Tuning a minibinder against an HPt domain-containing protein

The target is an HPt domain-containing protein from Christensenella: MNREKLIAAGIDYDDGLKRMSGNEALYEKFLIKFLQDDNIHILGKSGQVDTDTVFRAVHTLKGVSATLGIKELAEACDVICKKIRAGETDYELNEVYRRYGNVAQAIEAEVK

The starting design is a 94-residue minibinder: SKRKELLAELAKQFGATINALLHLRGAGKPLPKDEYLELRKDVKLLAKLAKETYKDEPEFVKEAKKEIKKLKELYKDASDDVKEIIDDLEDIFN

The two are predicted to dock like this:
């Protein structure tokens, strides 16, 4: 994969690689598996599912994103987690979707 | 101490990494046999690499065992496949 293009899209490649103990093949495999993660789609149904389901999805997406070095997406997810914990029901997912879209597009471009 | 705190944080990051891999491929649905075997192999590889990286740091191994116990409790109601992967982690660090 092109490290520079991933970094430009908001993927801290060196941080994610470190968490995979320096194994590039393993790290890049799980970047590709990130495209298959259902949590972003669960958030797309947020008005149709209970708040506990939304919280678990966004909390999981935060953890997976942080592990893969996708720090800005993890931070956007953390904002939503904090709002739900505070009892807010009118939180907006725009930043989460924007960050996810940028990352997913960059990974897809590297797979082609 | 500062070193003990760093090693505990590294063990926590290791546990979080395993949890993320389990979520990406296994936590919510039964896996086809080939995907299960691939995930099991990947988790074992990561655990062996982490143990080799910190082979001279007994505090890391101690803290990693704590994190594996947390994973075992977190996934106590999960499929047998996921539990088998967590058993592999225990075996590697024991």
């Amino acid at each position: 994969m092109n490290r520079e293009k991933l970094i430009a899209a908001g993927i801290d490649y060196d941080d994610g690689l470190k968490r995979m103990s320096g194994n590039e093949a393993l790290y890049e495999k799980f970047l590709i598996k990130f495209l298959q993660d259902d949590n972003i789609h669960i958030l797309g149904k947020s008005g149709q599912v209970d708040t506990d389901t939304v919280f678990r999805a966004v909390h999981t997406l935060k953890g997976v994103s942080a592990t893969l070095g996708i720090k800005e997406l993890a931070e956007a997810c953390d904002v939503i987690c904090k709002k739900i914990r505070a009892g807010e029901t009118d939180y907006e997912l725009n930043e989460v979707y924007r960050r996810y879209g940028n990352v997913a597009q960059a990974i897809e471009a590297e797979v082609k | 101490s500062k070193r003990k705190e760093l090693l505990a944080e590294l063990a926590k990051q290791f546990g979080a990494t395993i949890n993320a891999l389990l979520h990406l491929r296994g936590a919510g649905k039964p896996l086809p046999k080939d995907e299960y075997l691939e995930l099991r192999k990947d988790v074992k590889l990561l655990a062996k690499l982490a143990k080799e990286t910190y082979k001279d740091e007994p505090e890391f191994v101690k803290e990693a065992k704590k994190e594996i116990k947390k994973l075992k409790e977190l996934y106590k109601d999960a499929s047998d496949d996921v539990k088998e992967i967590i058993d592999d982690l225990e075996d590697i660090f024991n």

The site is a mostly helical surface where the target's Met20, Leu26, Phe30, Phe34 and Val64 form a hydrophobic patch, with charged residues such as Arg19, Lys29, Lys33 and Asp37 nearby. The binder covers it with its first two helices. All structures and outcomes here come from computation, not measurement. Each step mutates the working design, the best variant so far, and is compared with it.

The first step changes leucine 21 to methionine in the binder's first helix, and the variant is predicted to bind far more tightly. Both side chains rest against the target's Phe30, and binder Glu38 loses a salt bridge to target Lys33, so the contacts offer no obvious explanation. Flexible, unbranched methionine may simply fit the ring better. Met21 joins the working design.

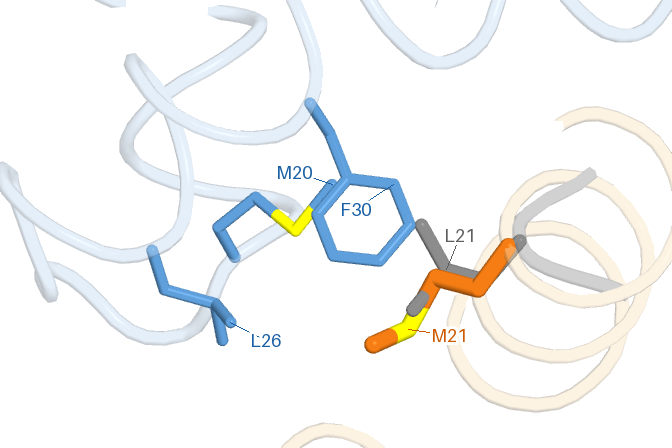
Leucine 21 to methionine, with the old side chain in gray, the new one in orange, and target Met20, Leu26 and Phe30 in blue. Throughout, dashed lines are the polar contacts of just the one model drawn; only those that persist from model to model count as bonds in the text.

In the second helix, leucine 46 to threonine underperforms badly in silico. Leu46 lies against the target's Met20 and Leu26, whereas the variant has no reliable placement. Threonine is shorter and more polar, and probably cannot cover these greasy side chains. Leu46 stays.

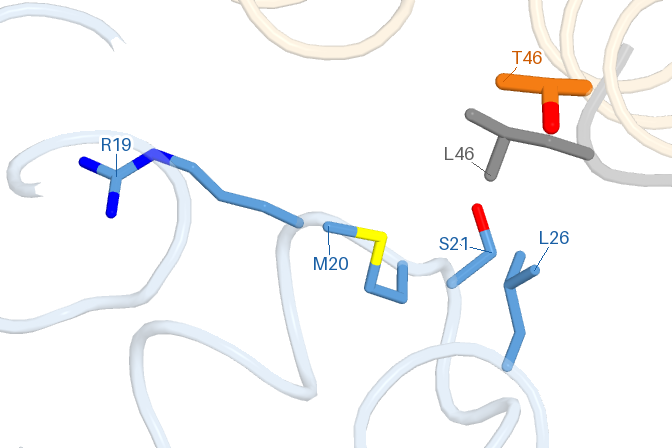
Leucine 46 to threonine, with target Arg19, Met20, Ser21 and Leu26.

Pairing threonine 17 to glutamine with leucine 24 to methionine gives much weaker predicted binding. In the working design, Thr17 touches target Met20 and Thr67, and Leu24 touches target Phe30, Asp37 and Val64. The new complex is too uncertain to interpret, and this step cannot separate the two mutations. Neither is kept.

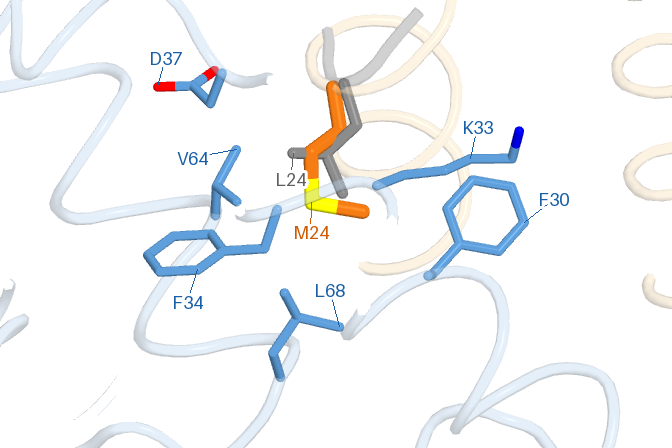
Leucine 24 to methionine, overlaid on the earlier pose near target Phe30, Phe34, Asp37 and Val64.

Threonine 17 to alanine, combined with aspartate 42 to glutamate, also falls far behind in silico. The binder's Asp42 normally sits against target Leu26 and Phe30 and forms a salt bridge with Lys29. Shortening one contact residue while lengthening another may spoil the fit, but no dependable pose emerges to show how. Both mutations are dropped.

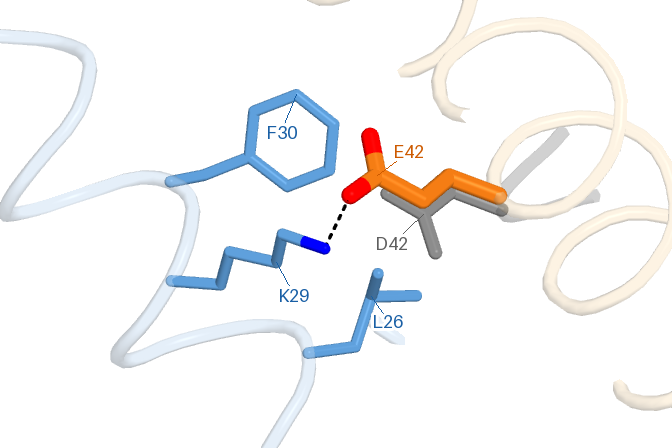
Aspartate 42 to glutamate, beside target Leu26, Lys29 and Phe30.

With histidine 23 to arginine and leucine 24 to glutamate, the binder is predicted to bind far more weakly. His23 had touched the target's Thr60, and Leu24 its hydrophobic patch. Now the binder sits differently, and neither new residue holds a consistent contact. Burying glutamate near target Asp37 would plausibly be costly, though the arginine may contribute too. The pair is discarded.

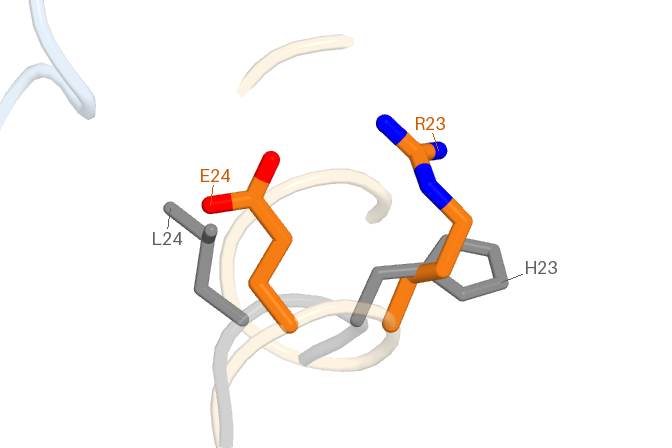
Histidine 23 to arginine and leucine 24 to glutamate, with the earlier binder overlaid on the variant's pose.

Arginine 25 to leucine leaves predicted binding about the same. Arg25 donates a hydrogen bond to the target's Gln36 but sits near the positive charge of its Lys33. Leucine gives up both the bond and the repulsion, and leans on target Phe30 and Lys33. These effects may cancel, and the working design keeps arginine.

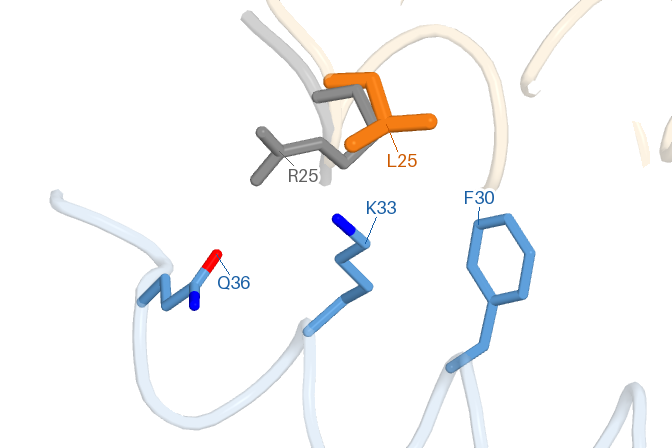
Arginine 25 to leucine, with target Phe30, Lys33 and Gln36.

Changing glutamine 13 to leucine weakens predicted binding sharply. Gln13 lies along the target's Arg19, and with leucine there the binder cannot be placed with confidence. A polar amide probably suits this charged neighbor better than a branched hydrocarbon does. Gln13 is retained.

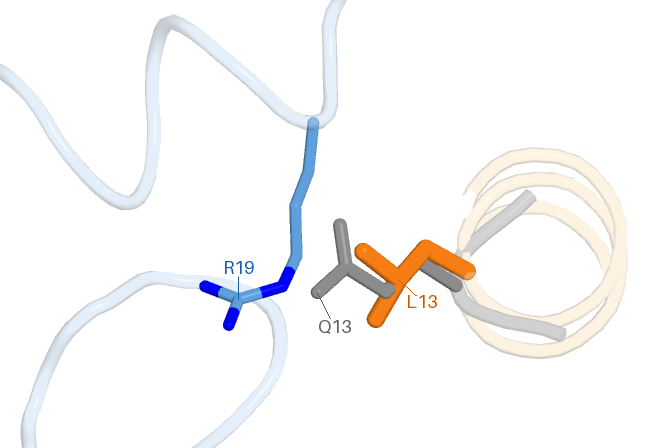
Glutamine 13 to leucine, next to target Arg19.

The next step combines alanine 20 to tyrosine with aspartate 42 to glutamate, and it underperforms heavily in silico. The binder's small Ala20 nestles against target Val64 and Thr67, where a ring could be hard to accommodate. With no trustworthy pose, and the partner of target Lys29 altered too, the cause remains open. Neither mutation carries forward.

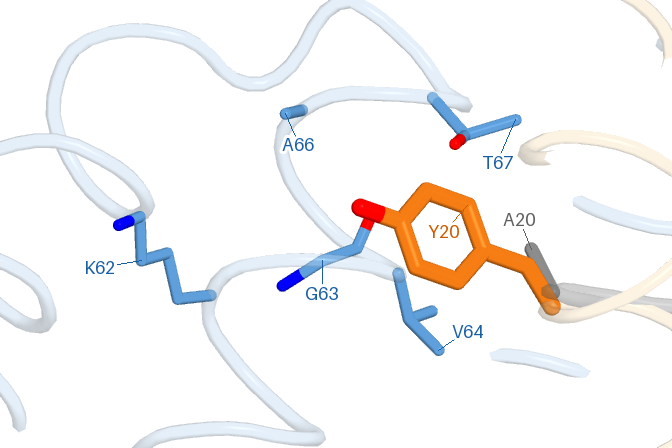
Alanine 20 to tyrosine, overlaid on the earlier pose near target Gly63, Val64 and Thr67.

Methionine 21 to phenylalanine together with leucine 24 to lysine is predicted to bind more weakly. Both original residues touch the target's Phe30. In the variant's different pose, Phe21 meets target Arg19, Met20 and Ser21, while Lys24 only grazes that serine. The move may spare lysine from burial in the hydrophobic patch. The working design is unchanged.

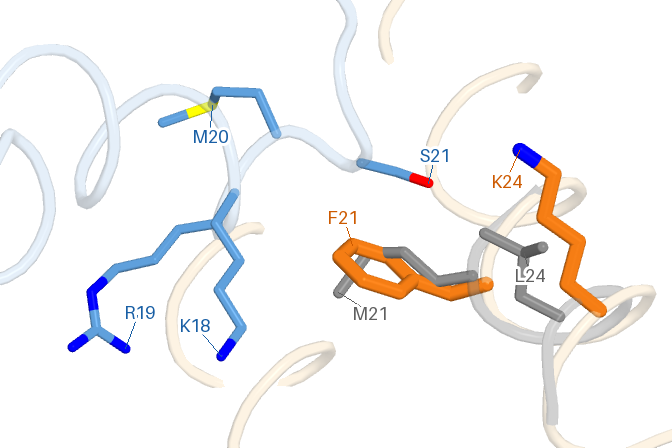
Methionine 21 to phenylalanine and leucine 24 to lysine, overlaid in the variant's pose near target Arg19, Met20 and Ser21.

On its own, methionine 21 to phenylalanine underperforms by a wide margin in silico. The ring keeps the contact with target Phe30 and adds one with Met20, so the contacts alone do not explain the loss. As with the original leucine, a less adaptable shape may be the difficulty. Met21 remains.

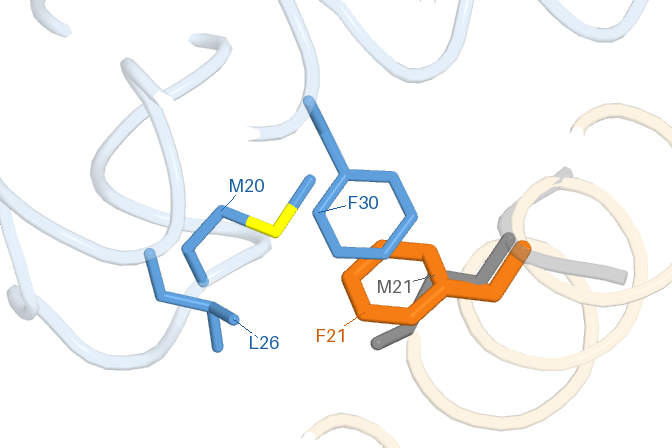
Methionine 21 to phenylalanine, with target Met20, Leu26 and Phe30.

Arginine 25 to leucine plus aspartate 42 to tryptophan lowers predicted affinity. Leu25 just brushes target Phe30 and Lys33, and Trp42 lies against target Met20, Asn23 and Leu26 without the salt bridge to Lys29. Binder His23 gains contacts, including a hydrogen bond to target Asp37, but binder Gln13, Thr17 and Leu24 lose some. Since Leu25 alone was neutral, tryptophan is the likelier cause. The pair is set aside.

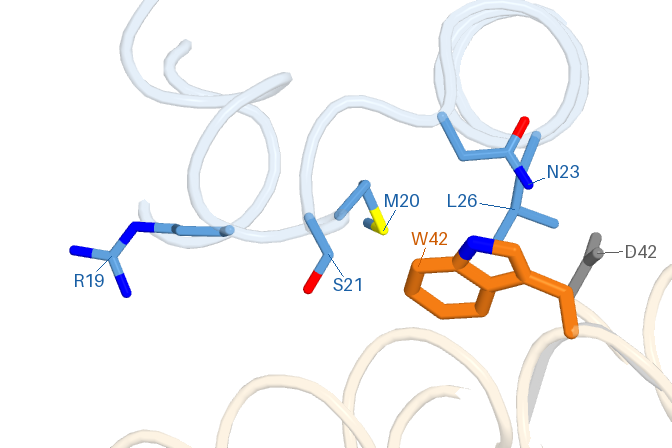
Aspartate 42 to tryptophan, overlaid in the variant's pose near target Met20, Asn23 and Leu26.

Aspartate 42 to glutamate, now tested alone, is predicted to bind far more weakly. Glutamate still reaches the target's Leu26 and pairs with its Lys29, but no longer touches Phe30. Binder His23 gains a hydrogen bond to target Asp37, while binder Arg25 comes close to the like-charged Lys29. Side-chain length appears to matter here even when charge is preserved, and Asp42 stays.

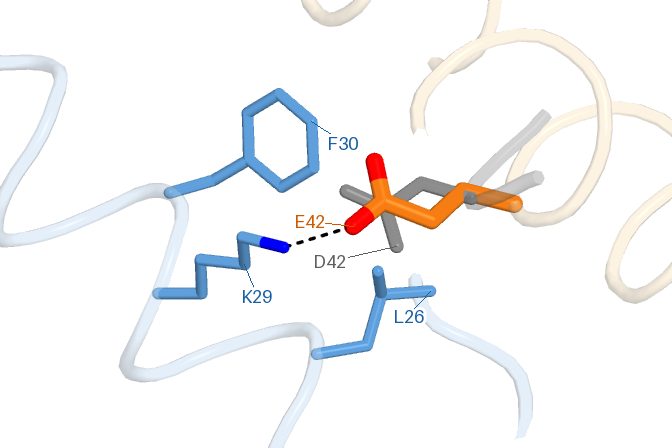
Aspartate 42 to glutamate as a single mutation, with target Leu26, Lys29 and Phe30.

Leucine 24 to methionine with threonine 53 to glutamine outperforms the working design in silico. Met24 keeps target Phe30 and Val64, leaves Asp37, and reaches Phe34 and Leu68. Gln53 skims target Ser21, where threonine had no stable contact. Elsewhere, binder Glu38 regains its salt bridge to target Lys33, and binder Leu49 loses touch with Ser21. Methionine's more hydrophobic surroundings are a plausible reason for the gain, although neither mutation is tested alone. Both are carried forward.

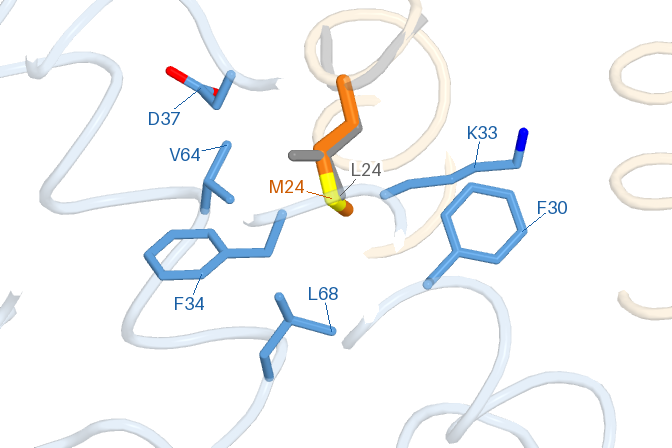
Leucine 24 to methionine, among target Phe30, Phe34, Asp37, Val64 and Leu68.

Predicted binding drops steeply on changing methionine 24 to histidine. The binder shifts, His24 makes no lasting contact, and binder Asp42 no longer nestles against target Lys29. A rigid, polar ring seems a poor substitute among the target's Phe30, Phe34, Val64 and Leu68. Met24 is kept.

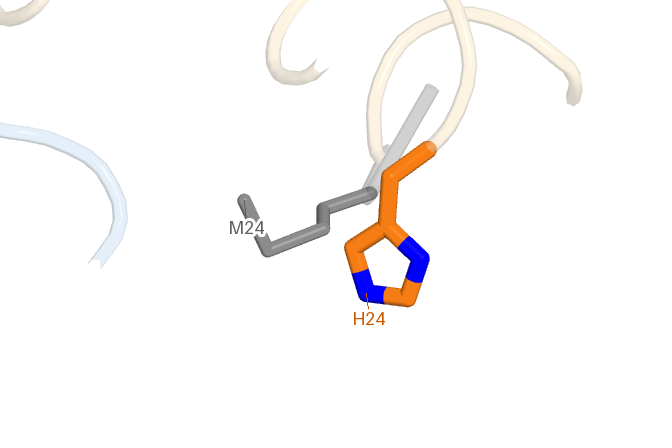
Methionine 24 to histidine, with the earlier binder overlaid on the variant's pose.

Threonine 17 to tryptophan underperforms severely in silico. No convincing pose is found, perhaps because the large indole cannot fit where threonine meets target Met20 and Thr67. Thr17 stays in the working design.

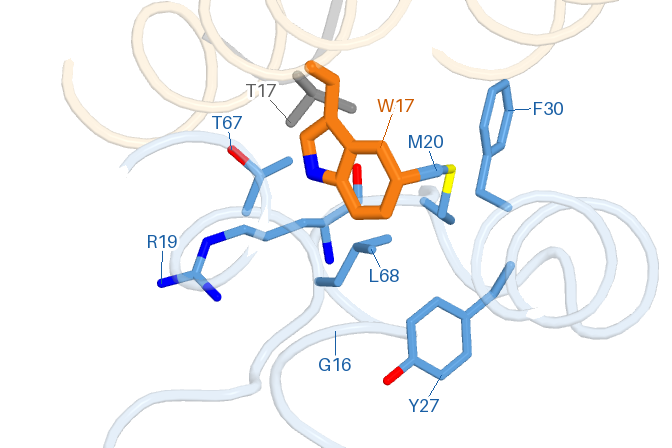
Threonine 17 to tryptophan, with target Arg19, Met20, Tyr27, Phe30 and Thr67.

Alanine 20 to tyrosine, this time alone, gives far weaker predicted binding. Tyrosine retains target Val64 and Thr67, adds Phe30 and Leu68, and even forms a hydrogen bond to the Phe30 backbone. However, the binder's Met24 loses its contact with Val64, suggesting that the ring crowds a space already well filled. The mutation is dropped.

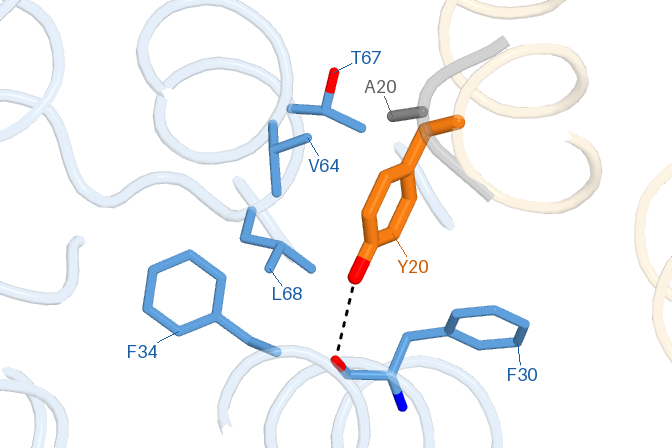
Alanine 20 to tyrosine, with target Phe30, Phe34, Val64, Thr67 and Leu68.

Alanine 20 to valine performs about as well as the working design in silico. Valine touches the same target residues, Val64 and Thr67, so there seems to be room for a little extra bulk but no reward for it. Ala20 remains.

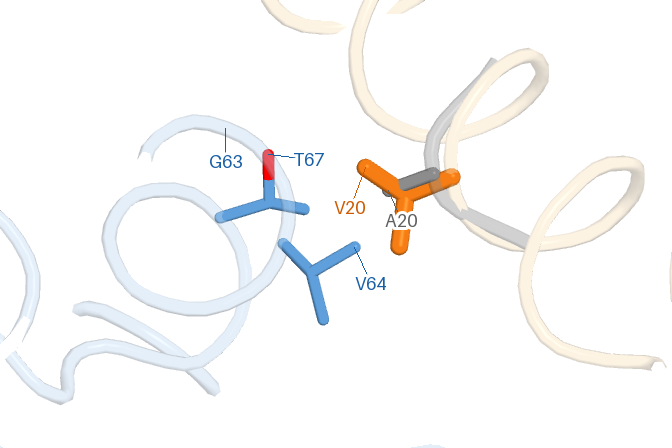
Alanine 20 to valine, beside target Gly63, Val64 and Thr67.

After changing arginine 25 to glycine, the binder is predicted to bind more tightly. By this stage Arg25 has no consistent target contact, and glycine has none either. The differences lie elsewhere: binder Met21 adds target Met20 and Leu26, binder Leu49 returns to target Ser21, and binder Glu38 loses its bridge to target Lys33. Glycine usually destabilizes helices, but removing a long, positive side chain may let this one settle more closely. Gly25 enters the working design.

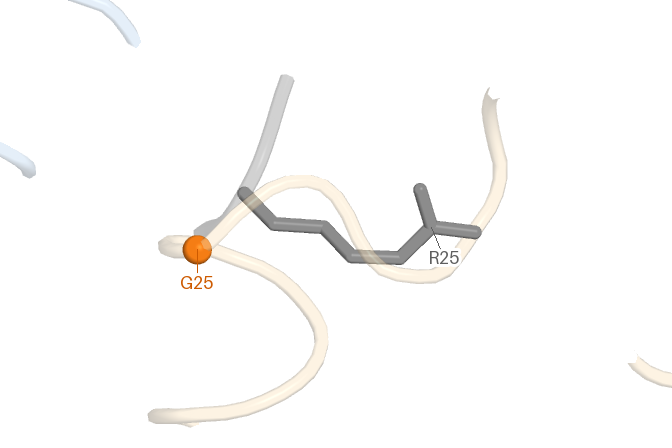
Arginine 25 to glycine on the binder.

Glutamate 38 to arginine with leucine 45 to serine underperforms in silico. Glu38 had formed a salt bridge with the target's Lys29, while Arg38, in a different pose, lands near the target's positive Lys18. Position 45 trades a glancing contact with target Asn23 for one with Thr67. The charge reversal is a reasonable suspect, but its effect is not isolated. Neither mutation is kept.

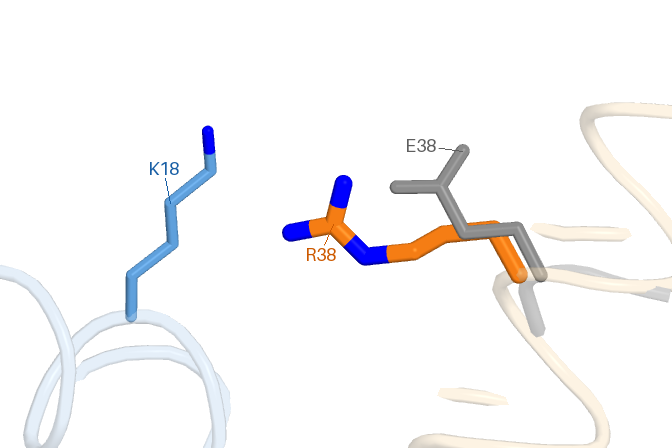
Glutamate 38 to arginine, overlaid in the variant's pose near target Lys18.

The best design overall carries Met21, Met24, Gly25 and Gln53. It has a confidently modelled interface and is predicted to bind far more tightly than the start.

Its sequence is: SKRKELLAELAKQFGATINAMLHMGGAGKPLPKDEYLELRKDVKLLAKLAKEQYKDEPEFVKEAKKEIKKLKELYKDASDDVKEIIDDLEDIFN

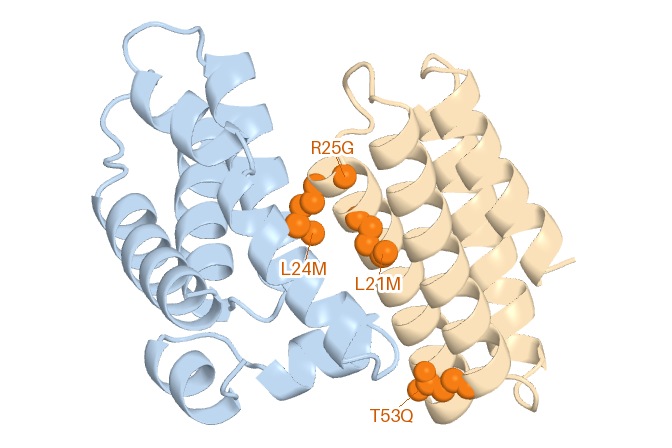
The final complex, with the target in pale blue, the binder in pale orange, and side chains that differ from the start as orange spheres.

Against this target, the predictions favor flexible hydrophobic side chains at the center of the binder's first helix: Met21 against target Met20, Leu26 and Phe30, and Met24 against target Phe30, Phe34, Val64 and Leu68. Around them, they favor compact residues, with threonine at 17 and alanine or valine at 20. Binder Gln13 meets target Arg19, and binder His23 forms hydrogen bonds to target Asp37 and Asn39. Position 25 needs no contact of its own and does well as glycine.

On the second helix, the predictions favor acidic partners for the target's Lys29, with glutamate at 38 and specifically aspartate at 42. Binder Leu46 covers target Met20 and Leu26, and binder Leu49 rests on the target's loop at Ser21 and Asn23. The variants argue against aromatic rings at binder positions 17, 20, 21 and 42, polar or charged residues at 24, leucine at 13, and a small polar residue at 46. A side chain that fits the available space tends to fare better in silico than one that merely touches more of the target.